Reading a nanobody interface on PTS sugar transporter subunit IIB

The surface that this nanobody covers on its target, the PTS sugar transporter subunit IIB from Leuconostoc, is built from loops and neighbouring helices. It mixes nonpolar and aromatic side chains with polar and charged ones. All structures here are models, and each verdict on whether a mutation helps, hurts or leaves binding alone comes from computation rather than measurement.

Target sequence: MAMGNKKLLLVGDQTPTITRLVSAIKKAATAQEKSYTIVVTSHSHVDEQLRAVQPDIVLLTPQLAYLKAEMQRQTDEFGVPLAVIKLSDYTQMTGANILLTAEQMIIT

Starting nanobody: QLQLVESGGGLVQAGGSLRLSCTASGSIYEAGWFRQGPGKEREFVAYIKWSGGSTYYADSVKGRFTISRDNAKNTLYLQMNSLKSEDTAVYYCAATEFEDEQDHVWGKGTRVTVSS

A model of the two together, with the target as the first chain:
């Protein structure tokens, strides 16, 4: 009964930190028997990726939080929720908390 | 509304030290330092939870930088030792007032230049 894969667009630089963050989220998803596709993009390509990926949620890394208003305008045009990853979750790579945030935004 | 003001930046020779300060106008739940080098995007440097004082550091600064806070002065510090040219950046403090707050407040930054 694999229904559909949830799609998560993560906005941040392609850095070793972001790679580790993606791994933490995937590990948490696997532990909870959930299926997520995670796509990472730079902030300058969010509009393109919204169209191409059609994600269920957009997550913004905390170092890009100063761009939230601009990102919100783009995600609103596509009807996709946006959340900023909490500073503690980003620094400690708490993938389970990040997933909880994403799921709460998707169902509301 | 919470406001953050950084100070303490300047020019320093490699191997030297600087201490940055960030004074907050209100309550802080958690805070951190970030930096943005020339032609780079902003990156994480150090984190502190205001209650209890637990800390985290980026690998590139572990053992050289120390984050701390002074509750009485409502001030966040970053002690930077053994500075390298790659530490050259504008340093920003960031903080939230509440545990579940997603929006971070940012300072305007203070410039650190490390010369060889």
């Amino acid at each position: 009964m694999a229904m559909g894969n949830k799609k998560l667009l993560l906005v941040g630089d392609q850095t070793p930190t972001i790679t580790r963050l993606v791994s933490a989220i995937k590990k948490a998803a696997t532990a909870q028997e959930k299926s997520y596709t995670i796509v990472v993009t730079s902030h300058s390509h969010v509009d393109e990726q919204l169209r191409a990926v059609q994600p269920d949620i957009v997550l913004l890394t905390p170092q890009l939080a100063y761009l939230k208003a601009e990102m919100q305008r783009q995600t609103d045009e596509f009807g996709v929720p946006l959340a900023v990853i909490k500073l503690s979750d980003y620094t400690q790579m708490t993938g389970a908390n990040i997933l909880l945030t994403a799921e709460q935004m998707i169902i509301t | 509304q919470l406001q953050l003001v950084e100070s303490g930046g300047g020019l320093v020779q490699a191997g030297g030290s600087l201490r940055l300060s960030c004074t907050a106008s209100g309550s802080i739940y958690e805070a951190g330092w970030f930096r943005q080098g020339p032609g780079k995007e902003r990156e994480f440097v150090a984190y502190i939870k205001w209650s209890g004082g637990s800390t985290y550091y980026a690998d590139s600064v572990k053992g050289r930088f120390t984050i701390s806070r002074d509750n009485a002065k409502n001030t966040l510090y970053l002690q930077m030792n053994s500075l390298k040219s790659e530490d050259t950046a504008v340093y920003y403090c960031a903080a939230t007032e509440f545990e579940d707050e997603q929006d971070h407040v940012w300072g305007k930054g203070t410039r650190v230049t490390v010369s060889s």

Residues are numbered sequentially along each chain, not by an antibody scheme. At the start, the binder's F34, F44, Y47 and Y56 lie against the target helix that carries L87, S88, Y90, T91 and Q92. The binder's third variable loop, CDR3, reaches target P62, K68, K86 and L87. Each mutant is made from and compared with the baseline, meaning the best design so far.

1. What does E101D/H104Q do? Both positions are in CDR3, where E101 has no lasting contact with the target and H104 rests against target P62 and L87. Result: predicted binding is improved, and this mutant becomes the baseline. Q104 keeps those partners, adds target V84 and hydrogen-bonds to the backbone of I85. Elsewhere, binder E30 meets target L87, binder W106 meets target P62, and binder Q102 gains a backbone hydrogen bond with target K68. Since D101 stays out of contact, the flexible amide at 104 is the likelier cause, though the mutations are not separated.

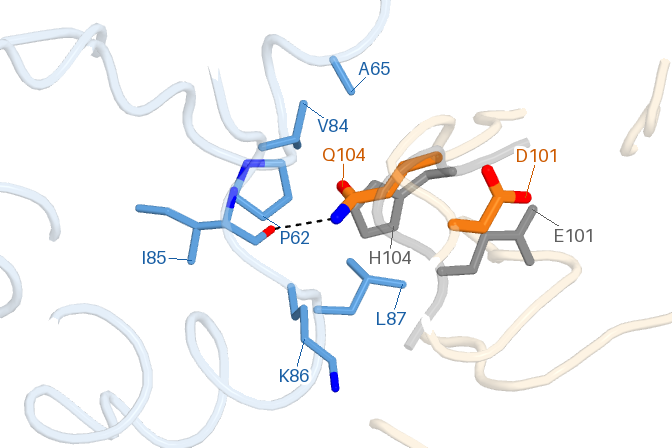
H104Q/E101D, with old side chains in gray, new ones in orange and target P62, A65, V84, I85, K86 and L87 in blue. In every panel, a dashed line is a polar contact in that particular model; some don't hold up in repeat predictions, and the text doesn't count them.

2. How does Q102T/Q104A fare? Besides its bond with target K68, binder Q102 lies against target A83 and V84 and hydrogen-bonds to the V84 backbone. Q104 has the contacts just described. Result: predicted binding is reduced. T102 only grazes target V84 and K86, and A104 holds no contact. The shorter side chains probably cannot span the gap to the target.

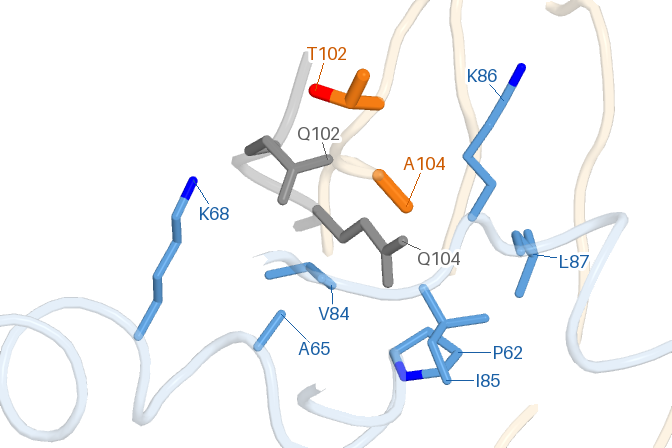
Q102T/Q104A beside target P62, A65, K68 and V84 through L87.

3. What follows from Y56R/A94D? In this baseline, binder Y56, just past CDR2, touches target Q92, while binder A94, at the base of CDR3, sits against target L87. Result: the mutant has reduced predicted binding. R56 reaches target T91 and Q92, but D94 hardly meets L87 and the nanobody shifts. Binder E30 and Q104 come off L87, and Q104 loses its backbone bond to target I85. The cost of placing a charged carboxylate beside a leucine is a plausible reason.

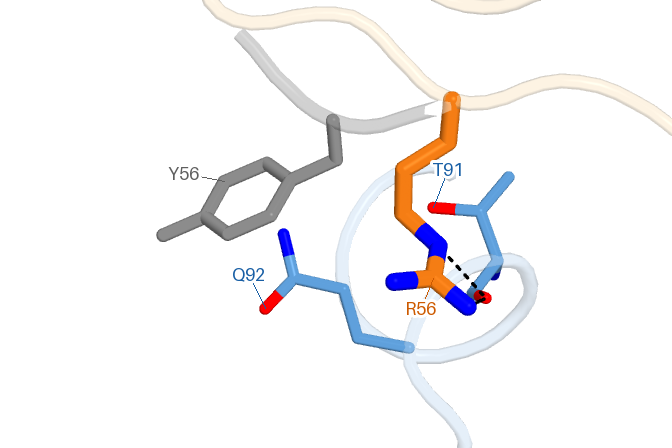
Y56R with target T91 and Q92.

4. What about E30D alone? Binder E30, in CDR1, leans on target L87. Result: predicted binding is reduced. D30 merely brushes target S88. Binder Q102 picks up target K86 but loses A83 and its K68 bond, and binder Q104 loses its bond to target I85. Aspartate keeps the charge with one methylene fewer, so lost reach may be what unsettles the interface.

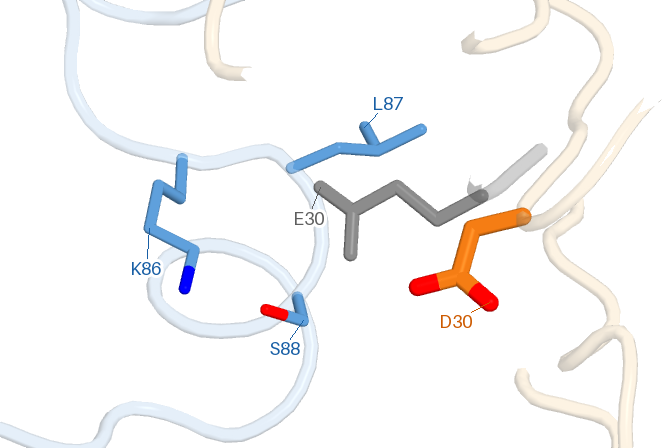
E30D near target K86, L87 and S88.

5. How does Q104L compare? Binder Q104 contacts target P62, V84 and L87 and hydrogen-bonds to the I85 backbone. Result: predicted binding is greatly improved, making this the new baseline. L104 sits against target P62 and gives up the hydrogen bond. Binder E41 now meets target H43, binder F44 meets target L87, and binder E99 forms a backbone hydrogen bond with target K86, while binder E30 and Q102 loosen their hold. Leucine probably suits the nonpolar proline ring because it can be buried without stripping water from a polar group.

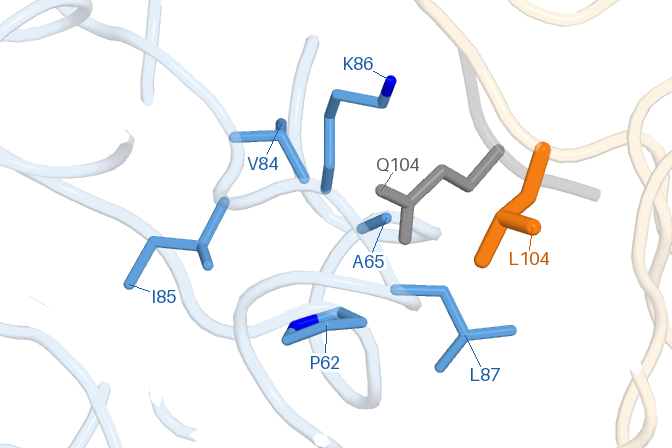
Q104L among target P62, A65 and V84 through L87.

6. What happens with E30Y/Y56N? Binder E30 now only skims target L87 and S88, and binder Y56 rests on target T91. Result: predicted binding is greatly reduced. The model finds no reliable placement for the nanobody, so there are no new contacts to explain the loss or to divide it between the mutations.

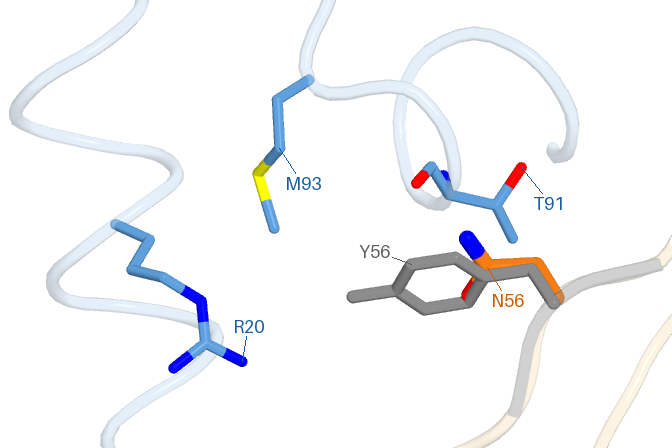
Y56N, laid onto the baseline's pose, with target R20, T91 and M93.

7. What is the effect of E30D/L104F? Binder E30 lies at the fringe of target L87 and S88, and binder L104 is against target P62. Result: there is a large reduction in predicted binding. D30 has no stable partner, F104 lies on target L87 instead of P62, and the bond between binder E99 and target K86 disappears. The phenyl ring may fit poorly where leucine sits, although E30D is already unfavorable by itself in mutant 4.

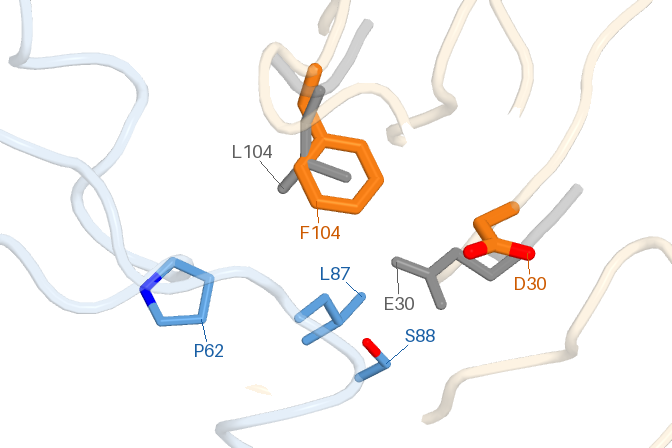
E30D/L104F with target P62, L87 and S88.

8. And Q102L/L104F? Binder Q102 has no persistent contact in this baseline, and binder L104 touches target P62. Result: predicted binding is again greatly reduced. L102 just grazes target V84, while F104 spreads over target P62, A65 and L87. These contacts do not explain the loss, a reminder that touching more of the target need not mean fitting it better.

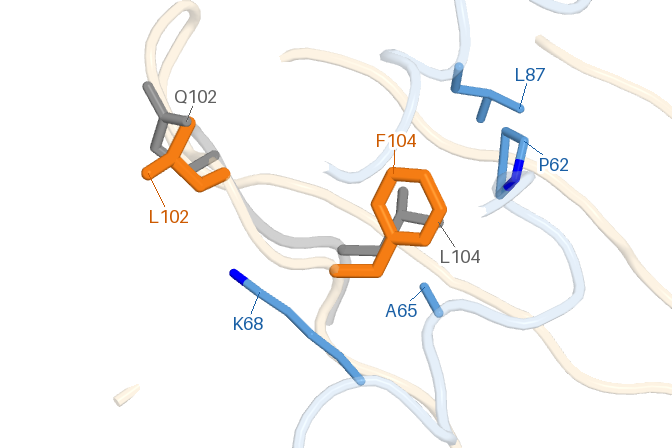
Q102L/L104F beside target P62, A65, K68 and L87.

9. Where does E30D/G32I lead? Binder E30 lightly touches target L87 and S88, and binder G32, on the strand after CDR1, is just within reach of L87. Result: predicted binding is sharply reduced. Both new side chains make only glancing contact. Binder F34 and F44 lose target L87 and binder Y47 loses target S88, although binder Q102 gains target K86. A branched side chain in place of glycine may prop the aromatic residues away from the helix, with E30D possibly adding to the cost.

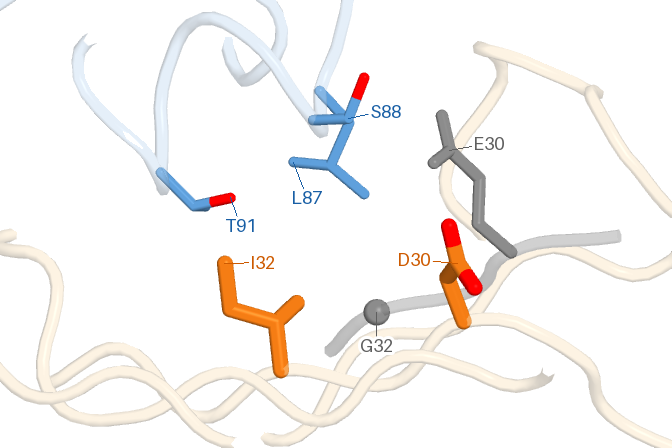
E30D/G32I near target L87, S88 and T91.

10. What does Y56G/D103S change? Binder Y56 lies on target T91, and D103 in CDR3 forms a salt bridge with target K68. Result: the pair greatly reduces predicted binding. G56 is out of contact, S103 scarcely reaches K68, and binder F44 slips off target L87. Giving up packing and a charge pair together probably accounts for the loss.

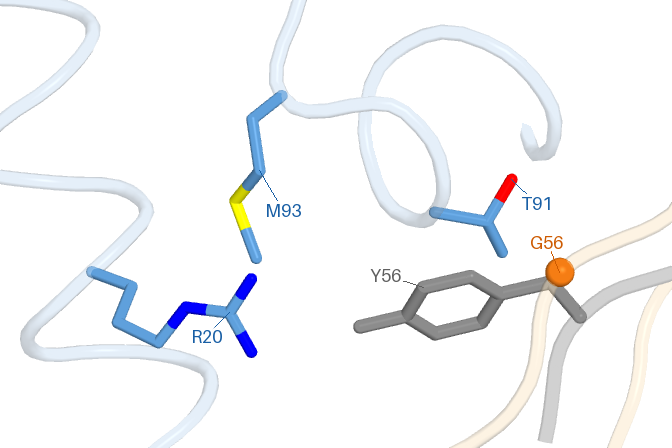
Y56G with target R20, T91 and M93.

11. How does E30Y/E99W turn out? Binder E30 skims target L87 and S88, and E99 in CDR3 has a backbone hydrogen bond with target K86. Result: predicted binding is greatly reduced. No dependable bound arrangement emerges. Two large aromatic side chains might crowd this edge of the interface, but there are no contacts to confirm it.

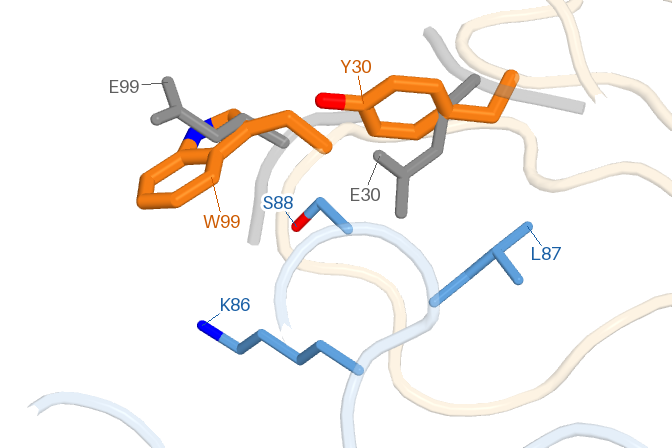
E30Y/E99W beside target K86, L87 and S88.

12. What does D103Q do by itself? Binder D103 is the salt-bridge partner of target K68. Result: predicted binding is reduced. Q103 still lies against K68, but a neutral amide cannot form a salt bridge. With no other contact changing, the negative charge appears to be what counts here.

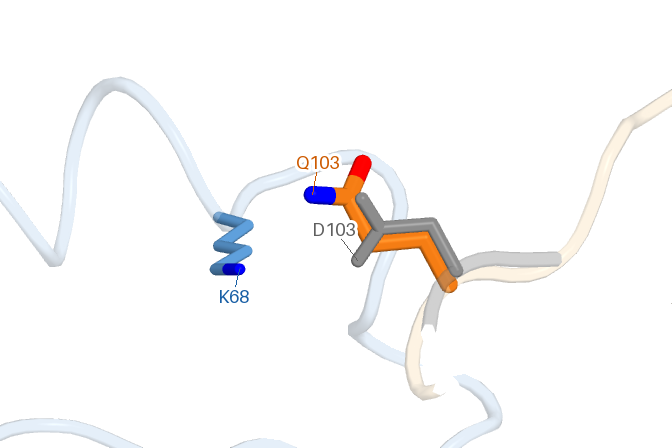
D103Q with target K68.

13. What about E30Y on its own? Binder E30 has only its light contact with target L87 and S88. Result: this single mutation greatly reduces predicted binding, and the nanobody cannot be placed with confidence. E30Y could therefore account for mutants 6 and 11, which then say little about Y56N or E99W. Tyrosine may be too large for this spot.

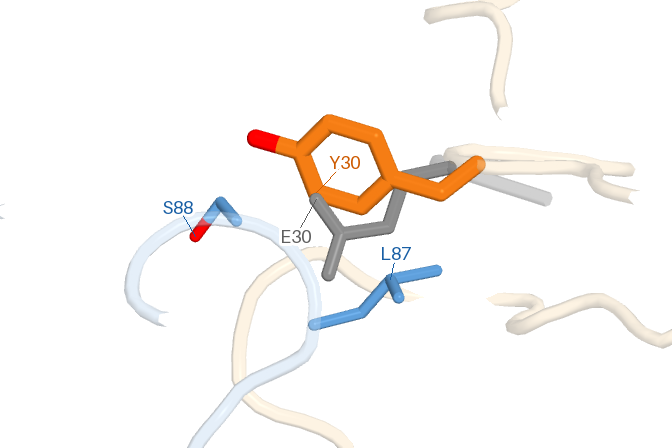
E30Y near target L87 and S88.

14. What comes of E30H/Y56K? Binder E30 brushes target L87 and S88, and binder Y56 rests against target T91. Result: predicted binding is improved, and both mutations pass into the baseline. H30 settles against S88 and K56 keeps the T91 contact, although binder E99 loses its bond to target K86. Histidine, smaller than tyrosine and polar, may suit the serine, while lysine's long hydrocarbon stem can plausibly stand in for a ring. Neither mutation is tested alone, so the gain belongs to the pair.

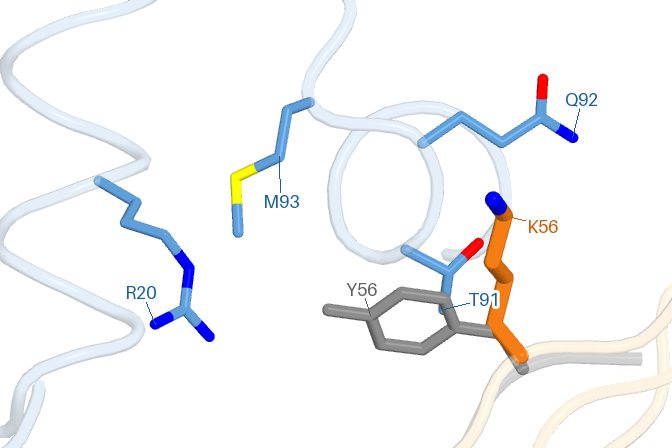
Y56K with target R20, T91, Q92 and M93.

15. How does Y47F/D100F fare? Binder Y47, at the start of CDR2, lies across target L87, S88 and T91, and D100 in CDR3 grazes target K86. Result: predicted binding is greatly reduced. F47 keeps L87 and T91 but loses S88, and F100 finds no steady partner. The missing hydroxyl may matter beside the serine, and an exposed nonpolar ring at 100 may carry its own cost.

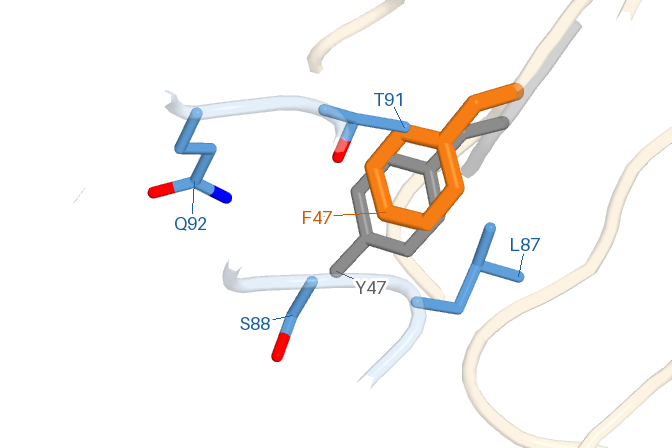
Y47F beside target L87, S88, T91 and Q92.

16. What happens with A31L/Y47W? Binder A31, at the end of CDR1, is marginally in touch with target L87, and binder Y47 covers target L87, S88 and T91. Result: a large reduction in predicted binding follows, with no trustworthy model of the complex. Both mutations add bulk near the same helix, so crowding is a reasonable but unconfirmed explanation.

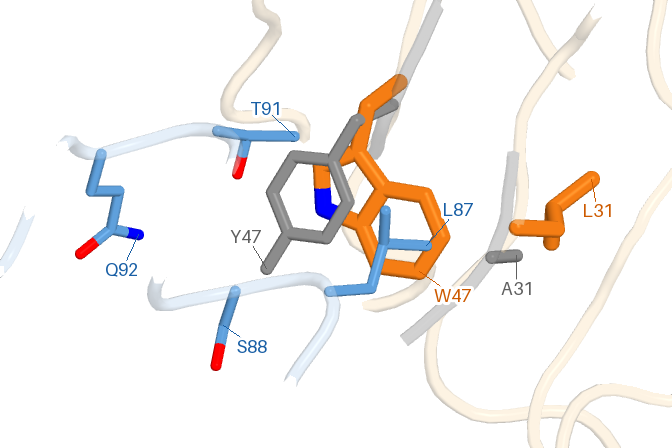
A31L/Y47W with target L87, S88, T91 and Q92.

17. What is the effect of A31D? The methyl group of binder A31 is small and nonpolar, and the residue makes only faint contact with target L87. Result: predicted binding is reduced. D31 touches L87 just as faintly, and binder E41 loses a contact with target L64. A charge near the leucine may be unwelcome, but the local contacts offer little explanation.

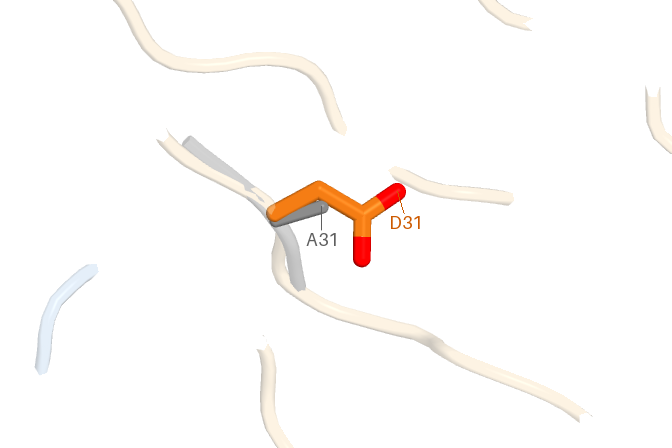
A31D, with no target residue close enough to be drawn.

The best design overall is mutant 14, which carries E30H/Y56K/E101D/H104L relative to the start. Its predicted binding is greatly improved over the starting nanobody, and its interface is modelled with confidence.

Final nanobody: QLQLVESGGGLVQAGGSLRLSCTASGSIYHAGWFRQGPGKEREFVAYIKWSGGSTKYADSVKGRFTISRDNAKNTLYLQMNSLKSEDTAVYYCAATEFEDDQDLVWGKGTRVTVSS

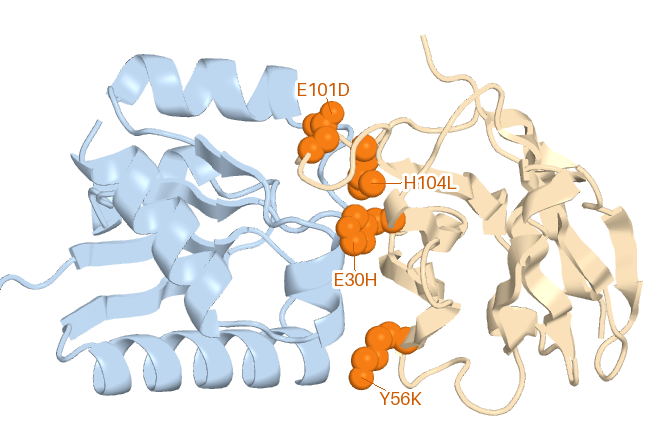
The whole final complex, with the target in pale blue, the binder in pale orange and the side chains that differ from the start as orange spheres.

What does this target want from a binder? The predictions favor an aromatic face, made of binder F34, F44 and Y47, gathered around target L87 and extending to Q63, S88, Y90 and T91. In CDR3 they favor a medium-sized aliphatic side chain at 104, with leucine against target P62 and L87, and a negative charge at 103 to pair with target K68. Single mutations support both choices. Along the helix, histidine at binder position 30 and lysine at 56 are favored as a pair. Further contacts appear in the final model but are not tested by mutation: binder D59 forms a salt bridge with target R20, binder E41 hydrogen-bonds to target H43 and Y66, and binder R42 and W106 rest against that same tyrosine.

On the binder, the predictions disfavor tyrosine or aspartate at 30, aspartate at 31 and loss of the charge at 103. With less certainty, because the evidence comes from paired mutations, they also favor keeping tyrosine at 47, keeping 31, 32 and 94 small and uncharged near target L87, and avoiding both alanine and phenylalanine at 104.